Residue replacements in an antibody Fv directed at a Ylxp-like protein

Target, a Ylxp-like protein from Eubacteriales (possibly a single domain): MIIGSCKVYMNAPFSHSLKEKRMVVKSLIQKVRNKYNVSIAEVEDQDLHQSIVIGIVAVSTTTSHANSIVQNVVNYIEEISEADVIDSYIEII

Starting Fv, numbered sequentially along each chain: VH: QITLKESGPTLVKPTQTLTLTCTFSGFSLTTGDVSISWIRQPPGKALEWLASIYGNDHKVNNPSLKSRLTVTKDTSKNQVVLTMTNMDPVDTATYYCARRDTAGSVEGGLDVWGQGTLVTVSS VL: DIQMTQSPSSLSTSVGDRVTITCRASQGVDDYFAWYQQKPGKAPKLLIYAASTLQSGVASRFSGSGSGTDFTFTISSLQPEDVATYFCQQHDDLPRTFGQGTKLEIK

All structures and binding effects described here come from predicted complexes, not from measurements.

(1) With VH p.Gly32Ala, predicted binding to the target gets worse. The replacement adds a methyl group in CDR-H1, but neither the starting Fv nor the mutant can be placed reliably on the target, so contacts offer no explanation. The starting Fv remains the current lead.

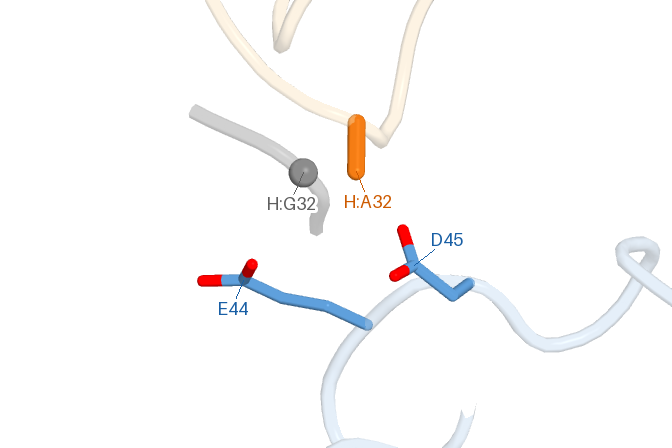
VH p.Gly32Ala, with the old residue in gray, the new side chain in orange and target Glu44 and Asp45 in blue. These views use one predicted model apiece and draw its polar contacts as dashes; the text counts only contacts that most of the models share.

(2) In the VH p.Asp33Leu + p.His58Arg + p.Thr102Ser mutant, the modelled interaction is weakened. The replacements fall in CDR-H1, CDR-H2 and CDR-H3, respectively. The binding mode is still uncertain, and the decline cannot be assigned to any one of them. None is kept.

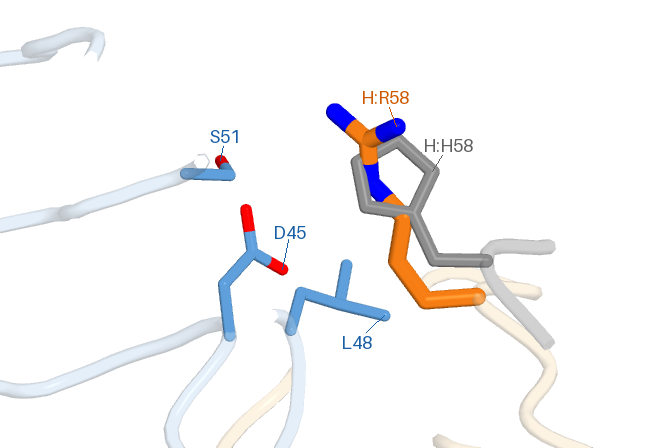
VH p.His58Arg with target Asp45, Leu48 and Ser51.

(3) Carrying VL p.Asp93Ala, the Fv is predicted to bind far more readily. A well-defined complex now emerges, in which Ala93 of CDR-L3 only grazes target His16 and Ser17. Since alanine makes so little contact, the gain probably comes from removing an unfavorable carboxylate. This mutant becomes the current lead.

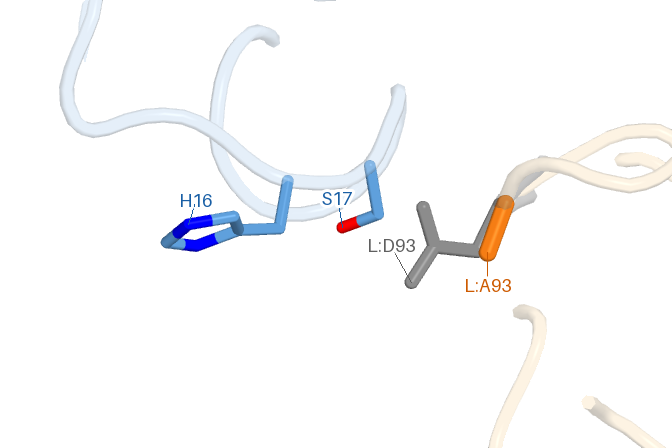
VL p.Asp93Ala with target His16 and Ser17, the earlier Fv superposed on the new pose.

(4) VL p.Tyr32Val, compared with the current lead, is computed to bind far more weakly. Tyr32 of CDR-L1 lies against the helical target residues Leu18, Lys19 and Arg22 and hydrogen-bonds to Arg22. With valine, no dependable binding mode is found. A short, branched side chain presumably cannot cover the surface that the ring spans, and tyrosine stays.

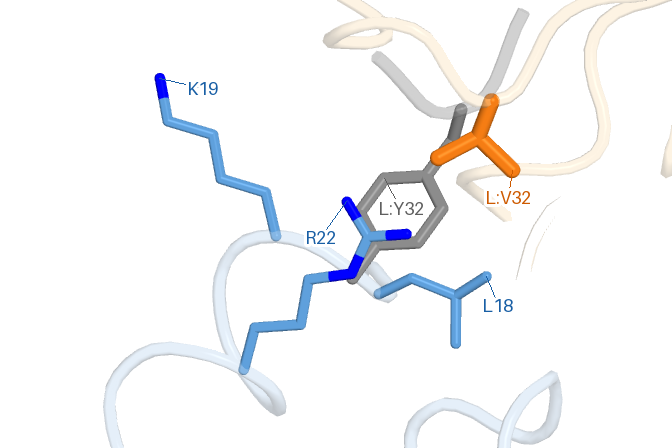
VL p.Tyr32Val with target Leu18, Lys19 and Arg22.

(5) With VH p.Arg100Lys, predicted binding gets much better. At this CDR-H3 position, both arginine and lysine rest against Asp47 in a target loop and form a salt bridge with it. The compact ammonium group may fit better than the broad guanidinium, but the unchanged contacts do not explain the gain. Lys100 joins VL Ala93 in the current lead.

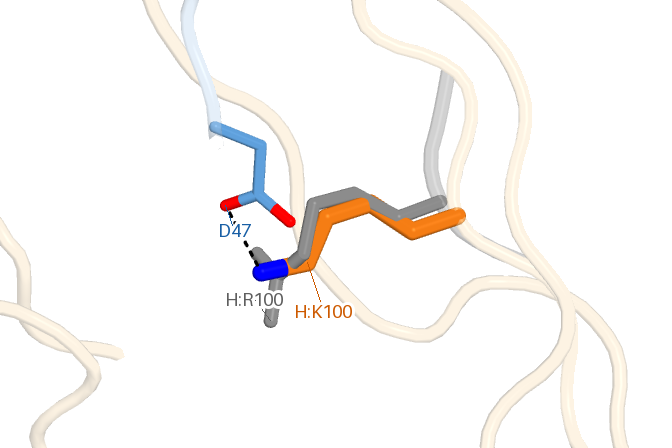
VH p.Arg100Lys with target Asp47.

(6) In the VH p.Ile36Val + p.His58Gln + p.Val106Ala mutant, the modelled interaction is essentially preserved. Position 36 of CDR-H1 has no persistent target contact in either form. In CDR-H2, Gln58 stays against target Leu48 but exchanges the histidine's hydrogen bond to Ser51 for one to Asp45. In CDR-H3, Ala106 settles against target Gln46, which valine only brushes. Elsewhere, VH Thr102 gains contact with target Asp47, and the VH Gly32 backbone loses its hydrogen bond to target Glu44. Gains and losses appear to cancel, and the current lead is unchanged.

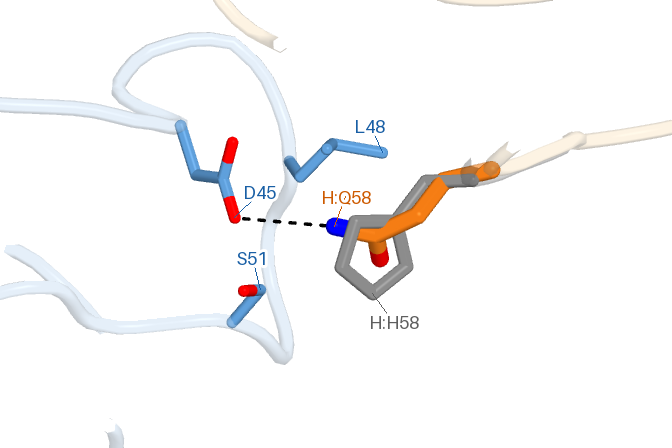
VH p.His58Gln with target Asp45, Leu48 and Ser51.

(7) Carrying VL p.Asp92Glu, the Fv is expected to bind far less readily. The side chain of Asp92 in CDR-L3 hydrogen-bonds to the backbone of target Leu18 and Lys19 and forms a salt bridge with Lys19. Glutamate keeps a separate main-chain bond to Leu18 but loses the side-chain bond to it, along with the salt bridge. Nearby, VL Asp30 parts from target Lys19 and VL Asp31 from target Arg22, and new backbone bonds to target His16 and His49 do not compensate. Because charge is conserved, the extra methylene is the likely cause. Aspartate stays.

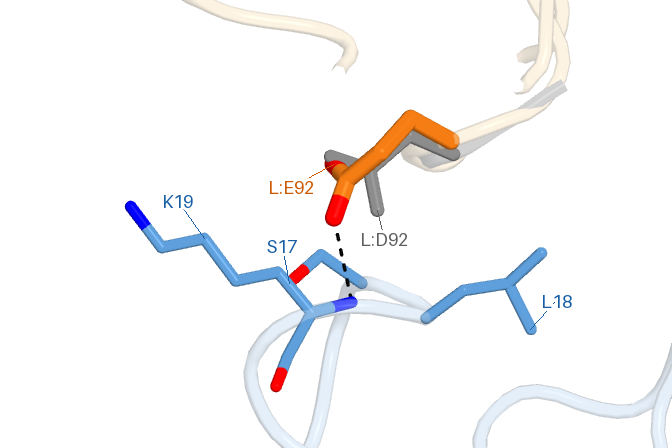
VL p.Asp92Glu with target Ser17, Leu18 and Lys19.

(8) VL p.Ala93Asp, set against the current lead, gives far weaker predicted binding. Whereas alanine skims target His16 and Ser17, the restored aspartate contacts Lys19 and hydrogen-bonds to the Leu18 and Lys19 backbone. The Fv shifts: VH Gly32 and Tyr54 gain contacts around target Asp45, but VH Lys100 loses its packing against target Asp47, as does VL Asp30 against target Lys19. Asp93 may compete for the site that suits its neighbor Asp92, pulling the interface out of register. Alanine is retained.

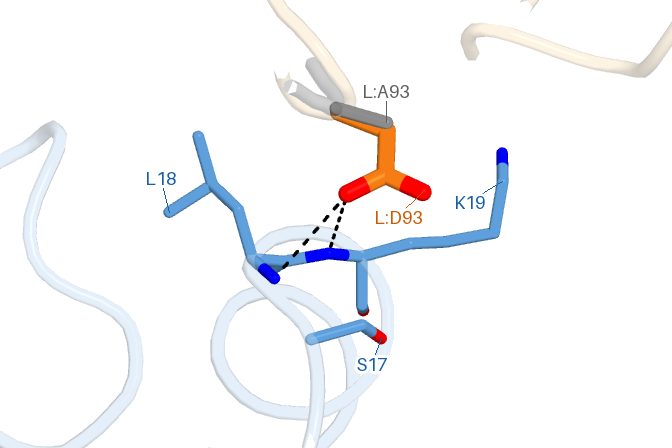
VL p.Ala93Asp with target Ser17, Leu18 and Lys19, the earlier Fv superposed on the new pose.

(9) With VH p.Tyr54Leu + VH p.Asn56Ser + VL p.Tyr32Phe, predicted binding stays about level. In CDR-H2, Leu54 gives up the tyrosine's hydrogen bond and packing with target Asp47, keeps Leu48 and reaches Asp45, while Ser56 hydrogen-bonds to target Asp45 as asparagine does. VL Phe32 covers the same helical patch as tyrosine without the hydrogen bond to target Arg22. New hydrogen bonds from VH Gly32 and His58 to target Asp45, and from VH Thr102 to target Gln46, may offset the losses. The set is not carried forward.

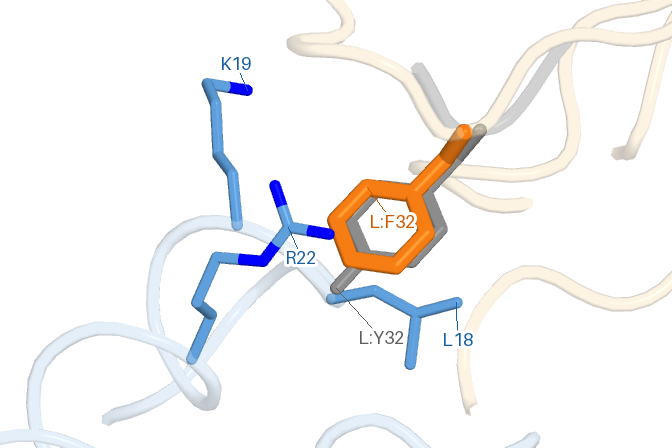
VL p.Tyr32Phe with target Leu18, Lys19 and Arg22.

(10) In the VH p.Gly108Ser mutant, the computed interaction is weakened. Neither residue at this CDR-H3 position engages the target consistently, so contacts do not account for the result. The current lead keeps glycine.

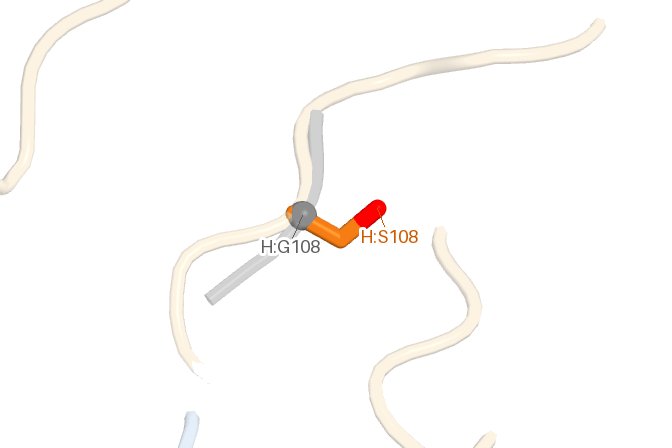
VH p.Gly108Ser, with no target residue near enough to be drawn.

(11) Carrying VH p.Tyr54Asn, the Fv is predicted to bind about as before. Asparagine trades the tyrosine's contacts with target Asp47 and Leu48 for a hydrogen bond to Asp45. The salt bridges from VH Lys100 and VL Arg96 to target Asp47 disappear, while VH Gly32, Ser35 and Asn56 gain hydrogen bonds to target Asp45, Asp47 and Glu44, respectively. This acidic loop seems to accept alternative polar networks. The current lead stands.

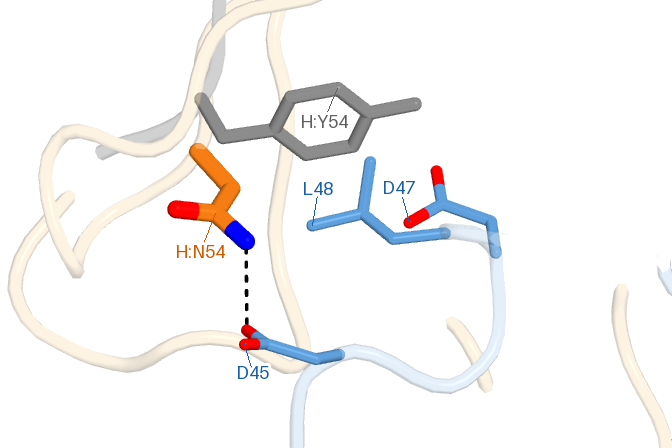
VH p.Tyr54Asn with target Asp45, Asp47 and Leu48.

(12) VL p.Asp92Leu, relative to the current lead, is far weaker in predicted binding. Leucine can neither hydrogen-bond through its side chain to the backbone of target Leu18 and Lys19 nor pair with the lysine's charge. The mutant has no reliable placement, which suggests that these polar contacts help anchor the Fv. It is discarded.

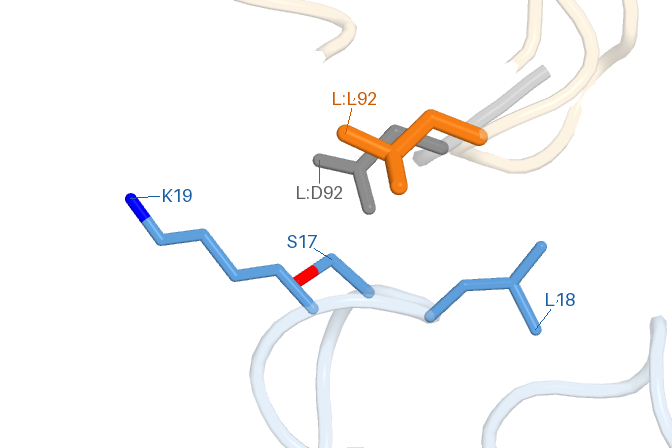
VL p.Asp92Leu with target Ser17, Leu18 and Lys19.

(13) With VH p.His58Gln + p.Val106Ala + p.Gly108Ser, predicted binding gets better. As in mutant 6, Gln58 hydrogen-bonds to target Asp45 instead of Ser51, and Ala106 sits against target Gln46. Ser108 still makes no lasting contact. VH Asp33 gains hydrogen bonds to the backbone of target Asp45 and Gln46, and the VH Thr102 backbone bonds to Gln46, while VH Gly32 releases target Glu44. Ser108 alone is unfavorable, and the other two replacements are neutral alongside VH p.Ile36Val, so the benefit may depend on the combination, perhaps through the shape of CDR-H3. All three enter the current lead.

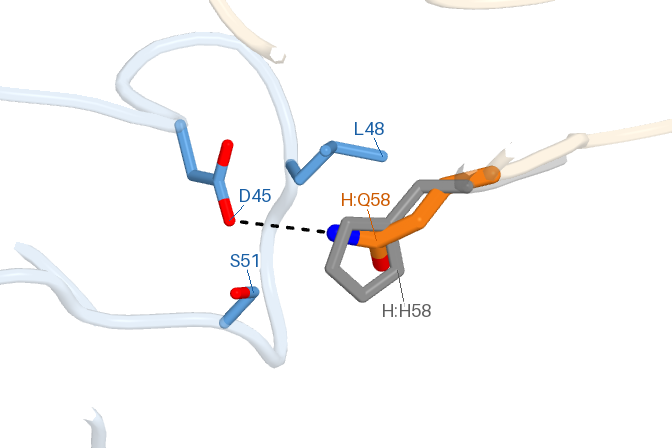
VH p.His58Gln with target Asp45, Leu48 and Ser51.

(14) In the VH p.Lys100Arg mutant, the modelled interaction is weakened. Packing and the salt bridge with target Asp47 persist, so the preference for lysine recurs in this background, again without an explanation in the contacts. Lysine stays.

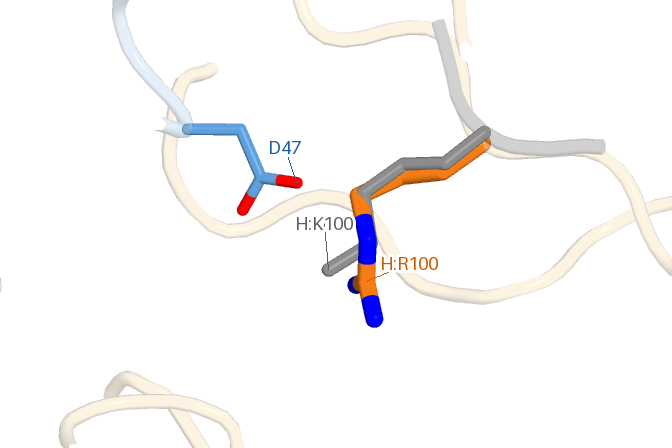
VH p.Lys100Arg with target Asp47.

(15) Carrying VL p.Asp31Tyr, the Fv is expected to bind less readily. Asp31 of CDR-L1 forms a salt bridge with target Arg22, whereas tyrosine finds no stable partner. Packing of VL Tyr32 against target Arg22 and of VL Asp92 against target Lys19 also lapses. The carboxylate plausibly holds the arginine where the neighboring ring can meet it, and it is kept.

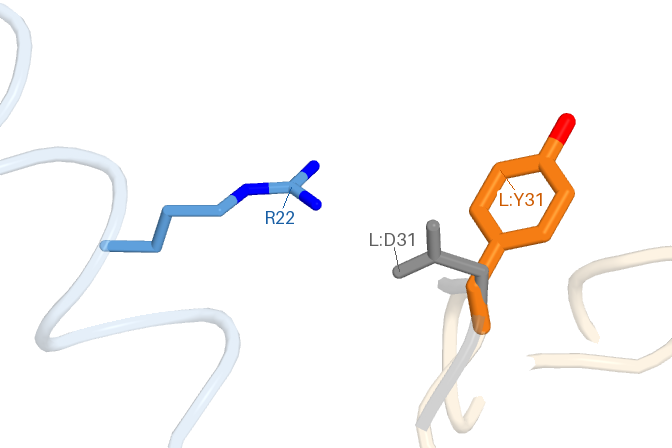
VL p.Asp31Tyr with target Arg22.

(16) VL p.Asp92Glu, compared with the updated current lead, is again predicted to bind far more weakly. Glutamate gains a hydrogen bond to target Ser17 but loses the salt bridge with Lys19 and the side-chain bond to the Leu18 backbone. VL Tyr32 also loses contact with target Lys19. The repeat supports a need for the shorter acid, which is retained.

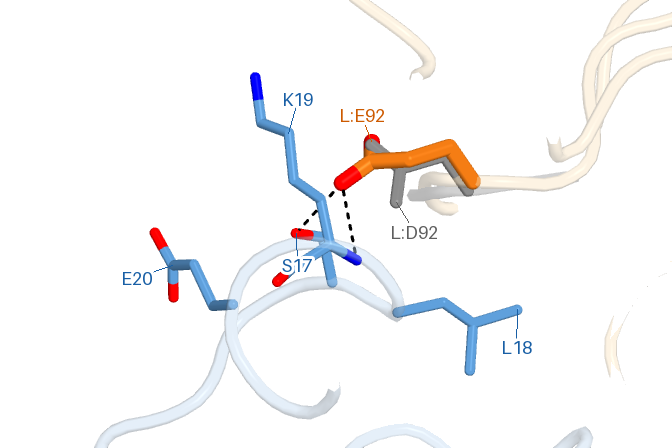
VL p.Asp92Glu with target Ser17, Leu18, Lys19 and Glu20.

(17) With VL p.Tyr32Phe alone, computed binding stays much the same. The ring still covers target Leu18, Lys19 and Arg22, and only the hydrogen bond to Arg22 is lost. Together with mutant 4, this suggests that the ring matters far more than its hydroxyl. The current lead keeps tyrosine.

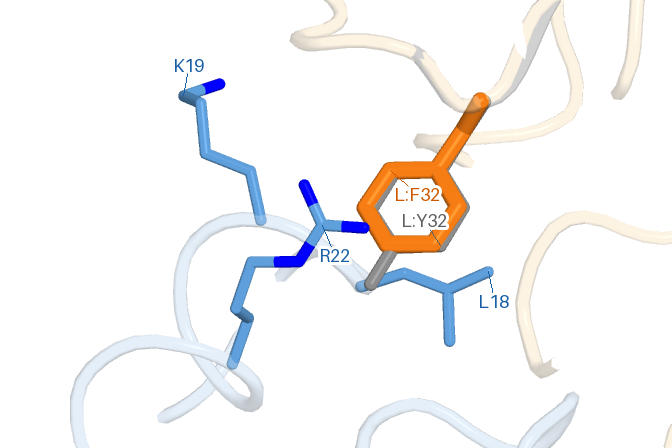
VL p.Tyr32Phe with target Leu18, Lys19 and Arg22.

(18) In the VL p.Asp92Gln mutant, the predicted interaction is greatly weakened. Glutamine preserves the hydrogen bonds to the backbone of target Leu18 and Lys19 and adds contact with Ser17. Its neutral amide cannot form the salt bridge, however, and VL Tyr32 again parts from target Lys19. Taken with glutamate and leucine, this implies that the site needs both negative charge and short reach. The replacement is not kept.

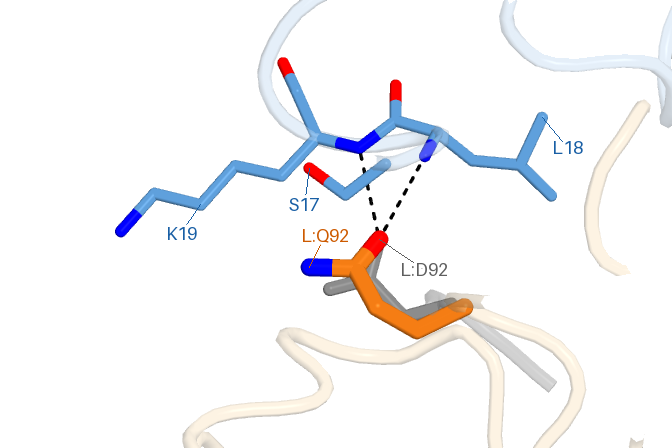
VL p.Asp92Gln with target Ser17, Leu18 and Lys19.

The best design overall is mutant 13, which carries VH p.His58Gln + p.Arg100Lys + p.Val106Ala + p.Gly108Ser together with VL p.Asp93Ala. Its interface is modelled with confidence, and its predicted binding is far better than that of the starting Fv.

Final Fv: VH: QITLKESGPTLVKPTQTLTLTCTFSGFSLTTGDVSISWIRQPPGKALEWLASIYGNDQKVNNPSLKSRLTVTKDTSKNQVVLTMTNMDPVDTATYYCARKDTAGSAESGLDVWGQGTLVTVSS VL: DIQMTQSPSSLSTSVGDRVTITCRASQGVDDYFAWYQQKPGKAPKLLIYAASTLQSGVASRFSGSGSGTDFTFTISSLQPEDVATYFCQQHDALPRTFGQGTKLEIK

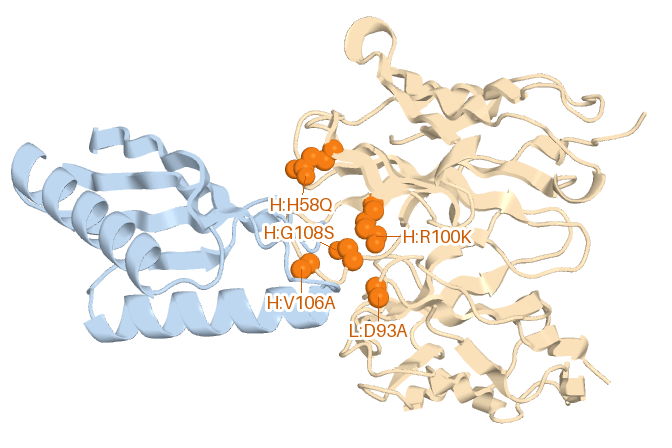
The final complex, with the target in pale blue, the Fv in pale orange and the side chains that differ from the start as orange spheres.

At the target's basic helical patch of Leu18, Lys19 and Arg22, the predictions favor precisely placed acids around an aromatic ring. VL 92 calls for aspartate, which engages both the target backbone and the charge of Lys19. VL 32 takes tyrosine or phenylalanine, and VL 31 favors aspartate, which joins VL Asp30 and VH Glu107 in pairing with target Arg22. VL 93 does best with small, neutral alanine.

At the target's acidic loop, from Glu44 to His49, the predictions favor lysine at VH 100, which shares target Asp47 with VL Arg96, and the combination of VH Gln58, Ala106 and Ser108. VH Asp33, Tyr54 and Asn56 supply hydrogen bonds, with some latitude at positions 54 and 56, and VL Leu94 rests against target His49. The changes to avoid, on these predictions, are a longer or uncharged residue at VL 92, a second aspartate at VL 93, loss of the ring at VL 32, tyrosine in place of the acid at VL 31, arginine at VH 100, and serine at VH 108 on its own.